Recognition of a YCII-related domain by an antibody Fv

The surface covered by this antibody Fv lay on a YCII-related domain-containing protein from Actinomycetes. It consisted mainly of two helical stretches, one rich in alanine and other nonpolar residues and the other bearing an arginine, bordered by a loop and a short piece of strand. All structures and outcomes described here were computed predictions, and none was tested by experiment.

Target sequence: MASFIFIYRAGPDPIPPSRLAENREAWRAWNVALHEDYGIRTAHGKLVTSDGVTESDGQVRGASMVEFDSMEAALEVARRSPNLAFGGTVEVLQEY

Starting design: VH: QVQLVQSGAEVKKPGASVKVSCKAFGYTFTRRGIHWVRQAPGQGLEWVGWIRPRDGKTNYAQKFQGRVTMTRDTSISTAYMELSRLRSDDTAVYYCARAGIFARALDIWGQGTMVTVSS VL: DIQMTQSPSSVSASVGDRVTIACRASESIYLFVNWYQQRPGKAPQLLIYAANLLQSGVPSRFSGSGSGTDFTLTINSLQPEDFATYYCQQFVNGIGTFGGGTKLEIK

Folding the sequences together gives this model.
């Protein structure tokens, strides 16, 4: 077992209003299916640099902390994410 | 090696209660859900409920609400299912099973515990 | 509760045959159907999870497909050990349900 973070990022296009219910249902199913140690969904944020604090660009929609036997197993599961089906990406990061 | 070992067969009269144990080996007990599934003779699988060992949160099938209690003892890596006010149609093999890391798939099953309710 | 309807309830087949078992959910479960094999007198064993992901140690002759409400389990080139009962299952809304089972018998 190793620990991973899935980072969910928005795609270039907003989700059409006609698909919002479909998106919500898919995410509800995903949240139950993924046995995450911790998960968060984000609405807004701030970016801190040496120059100060600005608004986050909002690309990150959320994150999940999960365990898998390998990176390969984590990738197979990540490919099932509804974030991909709705135009976003999932970055899979392994704990060092 | 990952394993779930259940308590032995029980014979009960109608109106009694039964408590079945499920001891986990070979993994961190608190990191995976434990489900209970039963099977009456010659019948299919029926989900009874689950428990989250970390904090003891439970959820039960509506059919068993008010009659089933699921608990755990994290110090000995053991889950329990207690079914009260037993009826003859509660006669079944009761399985515990561990939830896997995805889709709540039941990846490890105990050997089953036969509970017989007879008058 | 999300109901899972399996068909057929039983099927007779010969060693070497291809068998397909269907499972329909009463509402969308996205990809999150699981499939189990139960040999007589034994505990169930996980075969496939999340529609098409093969559990470790399961032979590649087993495969799964589907999304939304309609799912299938396919067994290619049946072997003697495959004669068993097969169940689909979901757990999308915190309440688990199993299909009624499909008994695969030797012809």
């Amino acid at each position: 077992m190793a620990s991973f973070i899935f980072i969910y990022r928005a795609g270039p296009d907003p989700i059409p209003p006609s698909r919002l219910a479909e998106n919500r249902e898919a995410w509800r199913a995903w949240n139950v299916a993924l046995h995450e140690d911790y998960g968060i969904r984000t609405a807004h944020g701030k970016l801190v640099t040496s120059d100060g604090v600005t608004e986050s660009d909002g690309q990150v929609r959320g994150a999940s902390m999960v365990e898998f036997d390998s990176m390969e197993a984590a990738l197979e599961v990540a490919r099932r994410s509804p974030n991909l089906a709705f135009g976003g990406t999932v970055e899979v990061l392994q704990e060092y | 090696q990952v394993q779930l070992v259940q308590s032995g067969a029980e014979v009960k009269k109608p109106g009694a209660s039964v408590k079945v144990s499920c001891k986990a080996f070979g993994y961190t007990f608190t990191r995976r859900g434990i489900h209970w599934v039963r099977q009456a003779p010659g019948q299919g699988l029926e989900w009874v409920g689950w428990i989250r060992p970390r904090d003891g949160k439970t959820n039960y099938a509506q059919k068993f609400q008010g009659r089933v209690t699921m608990t755990r003892d994290t110090s000995i890596s053991t889950a329990y299912m207690e079914l009260s006010r037993l009826r003859s149609d509660d006669t079944a093999v009761y399985y515990c099973a561990r939830a896997g890391i995805f889709a709540r798939a039941l990846d490890i099953w105990g050997q089953g515990t036969m509970v017989t309710v007879s008058s | 509760d999300i109901q899972m309807t399996q068909s057929p309830s039983s099927v007779s087949a010969s060693v070497g045959d291809r068998v397909t078992i269907a499972c329909r959910a009463s509402e969308s479960i996205y990809l999150f159907v699981n499939w189990y094999q139960q040999r007589p007198g034994k505990a169930p064993q996980l075969l496939i999870y999340a529609a098409n992901l093969l559990q470790s140690g399961v032979p590649s002759r087993f495969s799964g497909s589907g999304s939304g409400t309609d799912f299938t389990l396919t067994i290619n080139s049946l072997q003697p050990e495959d004669f068993a009962t097969y169940y689909c299952q979901q757990f999308v809304n915190g309440i688990g349900t199993f299909g009624g089972g499909t008994k695969l018998e030797i012809k």

Binder residues are prefixed HC for the heavy chain or LC for the light chain, and residues without a prefix belong to the target. Numbering is sequential along each chain and follows no antibody convention.

In the starting model, HC F102 of CDR-H3 lay among W30, A33, L34, V77 and R80. Beside it, HC I101 rested on F68, HC A103 shared a backbone hydrogen bond with A33, and HC R104 engaged V32. HC R31 formed a salt bridge with E67. LC Y30, LC F32 and LC V92 covered the first helix, while LC L31, LC N52 and LC L53 gathered around R80. Each design was made from, and compared with, the best one so far, called the template.

1. The pair LC Y30->T and LC F91->L was, by prediction, a loss for binding. The tyrosine had lain against A26 and P82 and hydrogen-bonded to the R80 backbone, whereas the phenylalanine had only grazed V32. The new complex could not be modelled reliably, so loss of the tyrosine's contacts was only a possible cause.

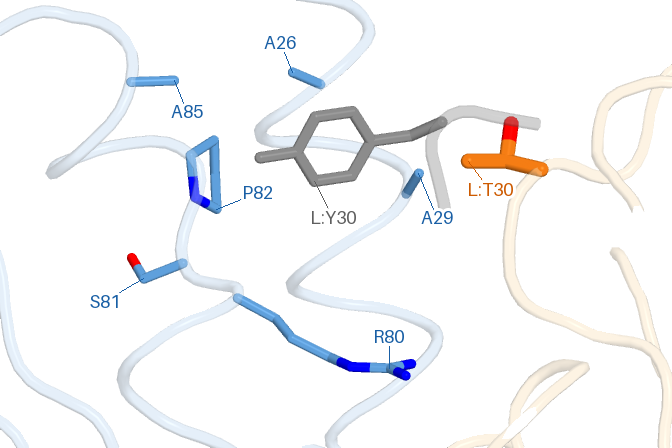
LC Y30->T near A26, R80 and P82, with the old side chain gray, the new one orange and target residues blue. Each close-up shows one of several predicted models, with close polar atoms joined by dashes; some don't hold up in repeat predictions, and the text doesn't count them.

2. With HC F102->Y and HC R104->H in place, the binder was expected to bind about as well as before. The tyrosine kept the phenylalanine's contacts except that with R80. The histidine held V32 as the arginine had and also reached H35. Elsewhere, HC R54 gained a salt bridge with D37, while LC Y30 released R80 and P82. Gains and losses may have cancelled, and the template stayed.

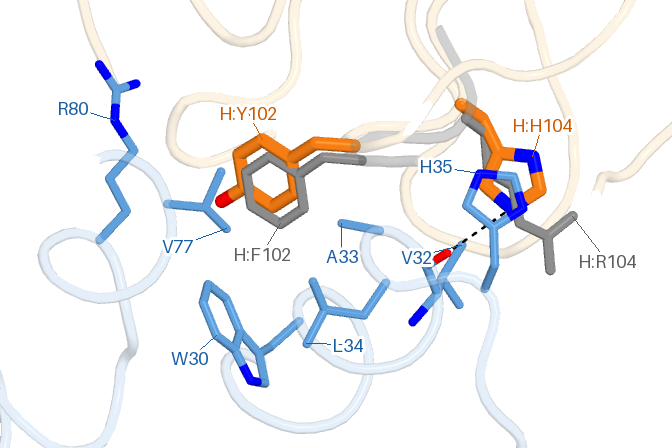
HC F102->Y and HC R104->H among W30, V32, L34, H35, V77 and R80.

3. Bearing HC R104->Y and LC Y30->M, the binder was predicted to bind less strongly. Both original side chains had hydrogen-bonded to the target backbone, at V32 and R80 respectively. No dependable structure showed what became of those bonds, and neither replacement could be blamed alone.

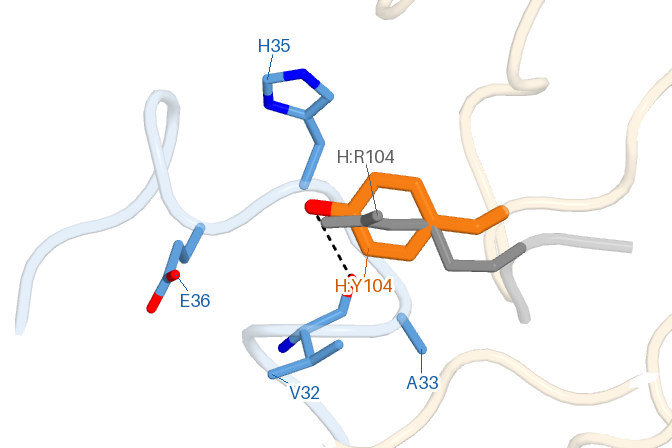
HC R104->Y beside V32, A33, H35 and E36.

4. HC F102->L amounted to a loss for computed binding. The aromatic ring had spanned both helices, touching W30, A33 and L34 on one and V77 and R80 on the other. The leucine's placement was uncertain, but a smaller, branched side chain probably could not cover the same ground despite being hydrophobic.

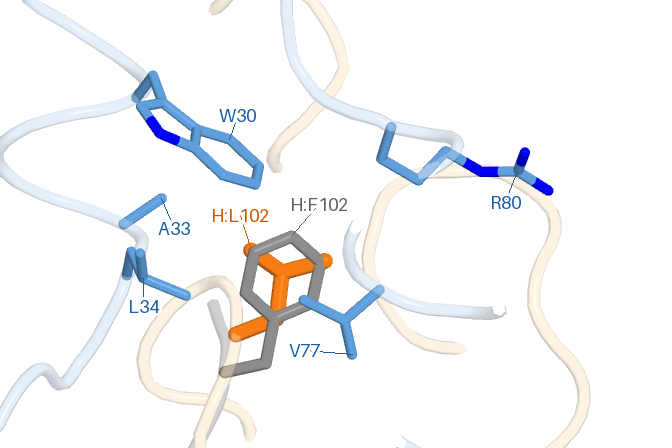
HC F102->L among W30, A33, L34, V77 and R80.

5. With HC I101->T in place, modelled binding was about the same. Isoleucine had packed against F68, whereas threonine only brushed A33, L34, H35, E67 and F68. Close nonpolar contact here seemed dispensable in this setting, and the replacement was not adopted.

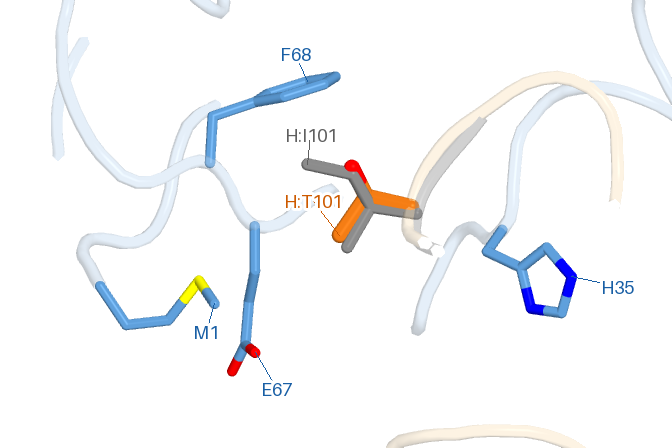
HC I101->T near M1, H35, E67 and F68.

6. Bearing HC R104->H alone, the binder was predicted to bind far more strongly, and it became the template. Histidine preserved the packing and backbone hydrogen bond at V32 and added both packing and a hydrogen bond with H35. The HC G100 backbone also bonded to H35, while LC Y30 exchanged R80 and P82 for A29. A compact ring able to donate or accept hydrogen bonds apparently suited this spot better than a long, flexible cation. The comparison also implied that HC F102->Y had offset this benefit in design 2.

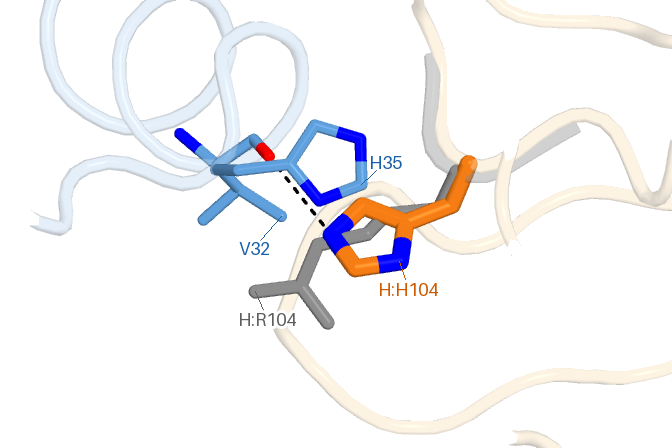
HC R104->H beside V32 and H35.

7. Together, HC G33->A and LC L53->Y were a predicted loss for binding. Neither residue at HC 33 touched the target steadily. The leucine had rested on R80, and the tyrosine packed and hydrogen-bonded with both E76 and R80. These richer contacts did not explain the decline, and the pair was set aside.

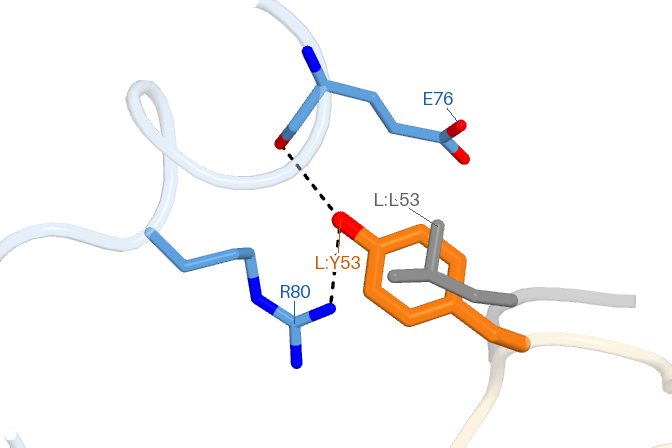
LC L53->Y beside E76 and R80.

8. With HC A99->H in place, the binder was expected to bind far worse. Alanine had made only glancing contact with H35, and the new design yielded no trustworthy arrangement. A bulky ring at the base of CDR-H3 may have crowded the loop or its approach to H35.

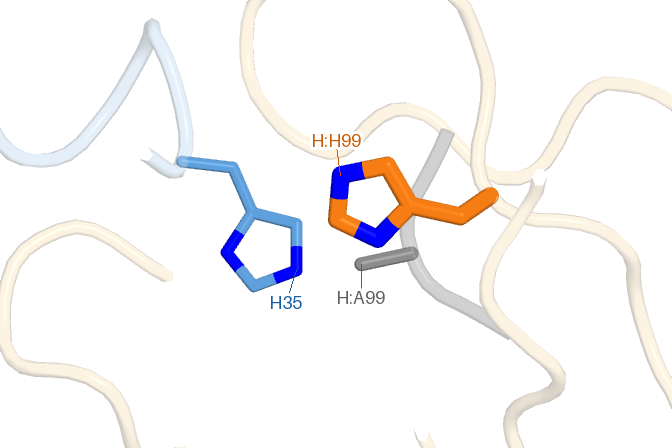
HC A99->H next to H35.

9. Carrying LC Y30->L, the binder had essentially unchanged predicted strength. In the template the tyrosine lay across E25, A26 and A29, whereas leucine merely skimmed the latter two. The ring's packing therefore seemed to contribute little, although the template kept its tyrosine.

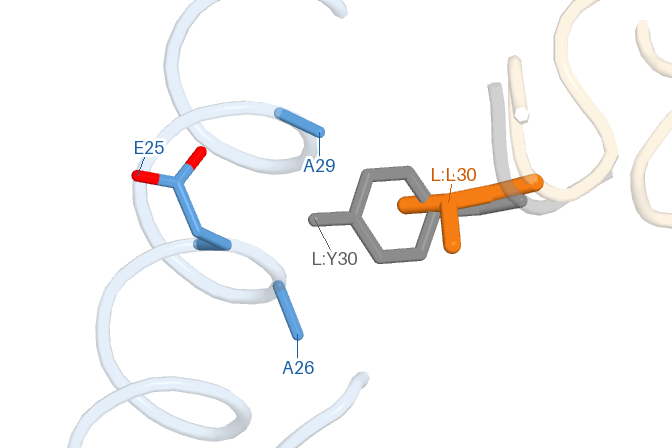
LC Y30->L over E25, A26 and A29.

10. LC V92->W counted as a loss for modelled binding. Tryptophan retained valine's contact with A29 and extended to E25, but LC Y30 lost A29 and LC F32 lost W30. The large indole probably won its extra surface at the expense of its neighbours.

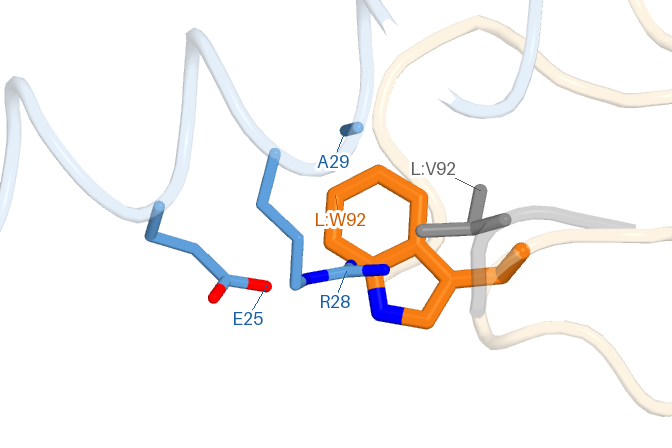
LC V92->W near E25, R28 and A29.

11. With HC I101->T placed in the template containing HC H104, the binder was predicted to bind better, and this design became the template. Threonine now packed against E67 as well as F68, the isoleucine's partner. Its small, partly polar side chain may have suited a border between acidic and aromatic residues. The same replacement had been neutral in design 5, so its value appeared to depend on the residue at HC 104.

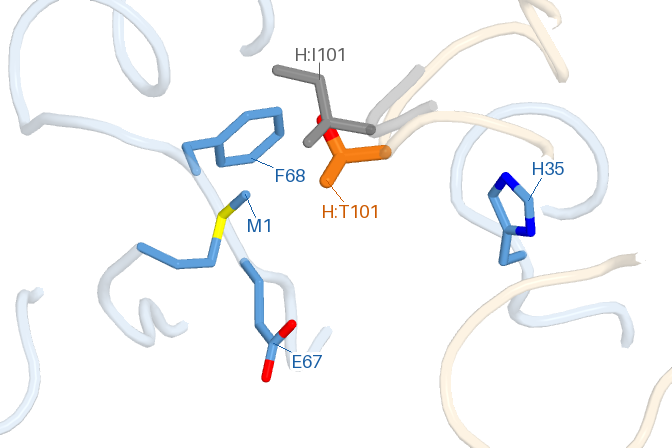
HC I101->T with M1, H35, E67 and F68.

12. Bearing HC A99->S and LC L53->Q, the binder bound far less strongly by prediction. Serine, like alanine, scarcely met H35, and glutamine exchanged leucine's packing on R80 for faint contact with E76 and R80. The LC A50 backbone gained a hydrogen bond to R80, but HC T101 left F68 and HC D55 came close to D37. Looser packing and repulsion between the two carboxylates could both have contributed.

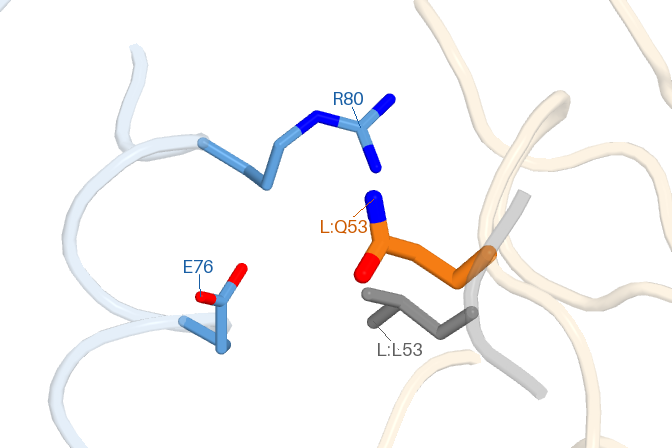
LC L53->Q beside E76 and R80.

13. LC L53->Q by itself was a computed loss for binding. Packing on R80 again faded, and the new bond from the LC A50 backbone evidently did not compensate. Leucine probably made a better partner for the arginine's hydrocarbon stem. The larger decline in design 12 suggested that HC A99->S had done additional harm there.

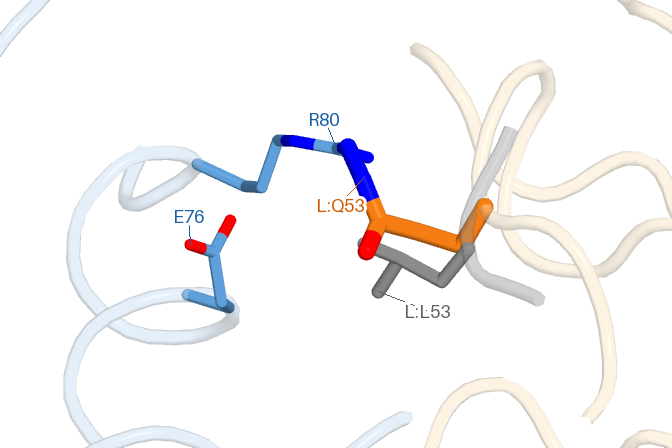
LC L53->Q with E76 and R80 of the target.

14. With LC L31->E and LC F32->Y in place, the binder was expected to bind better, and both entered the template. Glutamate formed a salt bridge with R80, where leucine had only packed, and tyrosine kept the phenylalanine's contacts with A29, W30 and A33. Hydrogen bonds also appeared between the LC A50 backbone and R80, and linked LC N93 and the LC V92 backbone to R28. Charge pairing was an attractive explanation, but neither replacement was examined alone.

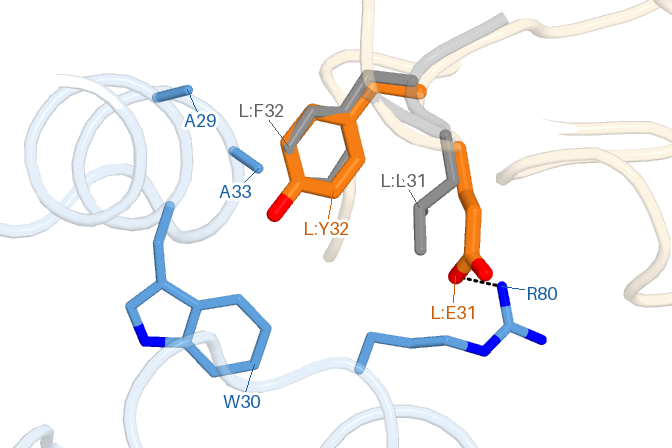
LC L31->E and LC F32->Y against A29, W30, A33 and R80.

15. Bearing HC T101->Y, the binder showed about the same modelled strength. Threonine by then touched M1, E67 and F68, whereas tyrosine packed only against F68. Contact between the aromatic side chains may have made up the difference. The template retained threonine.

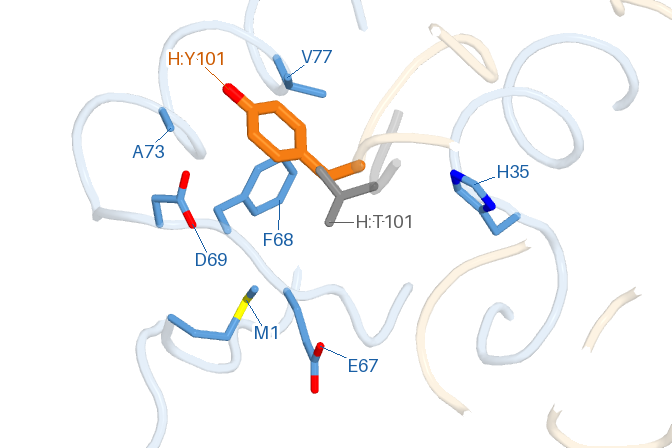
HC T101->Y near M1, E67, F68 and V77.

16. HC A99->D was a loss for predicted binding. Aspartate pressed more closely on H35 than alanine had, but LC F91 lost its packing on V32. Along with the histidine and serine results, this suggested a position with little tolerance for added size or polarity.

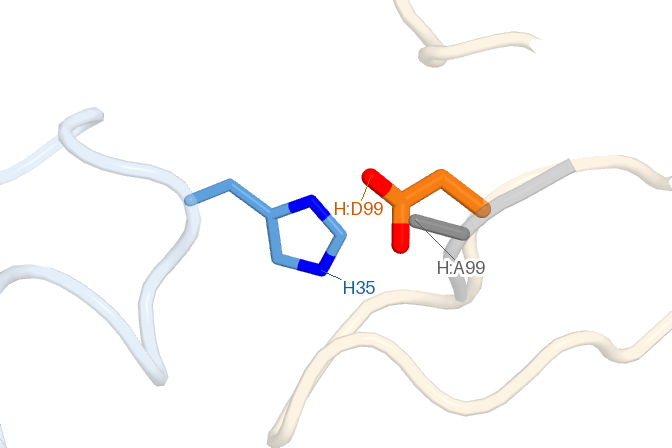
HC A99->D next to H35.

17. With LC Y32->M in place, the binder was computed to bind about equally well, and the template was unchanged. Methionine covered A29, W30 and A33 just as tyrosine had. LC E31 added packing on R80, while the LC V92 backbone lost its bond to R28. This patch apparently needed nonpolar cover more than a ring or a hydroxyl.

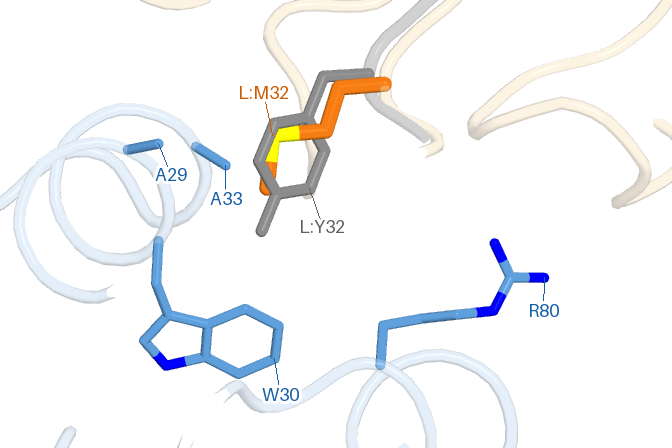
LC Y32->M against A29, W30, A33 and R80.

18. Bearing HC G33->R and LC Y30->K, the binder was predicted to bind far less strongly. Where glycine had hardly reached H35, arginine packed against it and formed a salt bridge with D37. Lysine kept the tyrosine's contact with A26 but not A29. HC T101 gained a bond to the E67 backbone, yet HC F102 lost R80 and LC F91 lost V32. Disturbed packing may have outweighed the new polar contacts, though the two replacements' effects could not be separated.

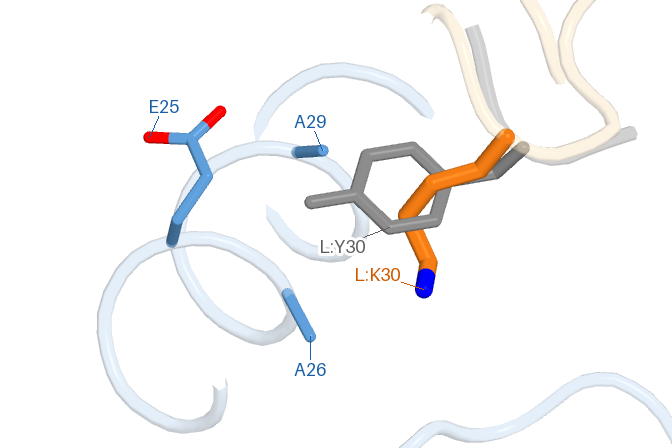
LC Y30->K over E25, A26 and A29.

Design 14 was the best of the series. It carried HC I101->T, HC R104->H, LC L31->E and LC F32->Y, had a confidently modelled interface, and was predicted to bind far better than the starting design.

Final design: VH: QVQLVQSGAEVKKPGASVKVSCKAFGYTFTRRGIHWVRQAPGQGLEWVGWIRPRDGKTNYAQKFQGRVTMTRDTSISTAYMELSRLRSDDTAVYYCARAGTFAHALDIWGQGTMVTVSS VL: DIQMTQSPSSVSASVGDRVTIACRASESIYEYVNWYQQRPGKAPQLLIYAANLLQSGVPSRFSGSGSGTDFTLTINSLQPEDFATYYCQQFVNGIGTFGGGTKLEIK

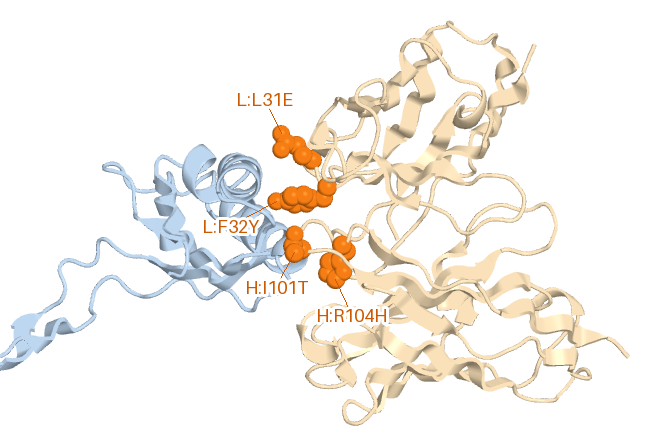
The whole final complex, with the target pale blue, the binder pale orange and side chains that differ from the start as orange spheres.

The predictions favored an interface built around CDR-H3. Phenylalanine at HC 102 bridged the two helices, and histidine at HC 104, against V32 and H35, gave the clearest single gain. With that histidine present, threonine at HC 101 outperformed isoleucine beside E67 and F68, and tyrosine served about as well as threonine. On the light chain, the preferred setting for R80 combined leucine at LC 53, a hydrogen bond from LC N52 and glutamate at LC 31, although the glutamate's benefit was seen only together with LC Y32. Either tyrosine or methionine at LC 32 could cover A29, W30 and A33, and LC 30 accepted tyrosine or leucine.

The predictions disfavored leucine, and apparently tyrosine, at HC 102, larger or more polar residues than alanine at HC 99, glutamine at LC 53 and tryptophan at LC 92. Replacements of HC G33 fared poorly too, though they were tried only in pairs. Several designs gained contacts and still lost predicted affinity, so the surface appeared to reward polar partners for H35 and R80 chiefly when the surrounding nonpolar packing stayed intact.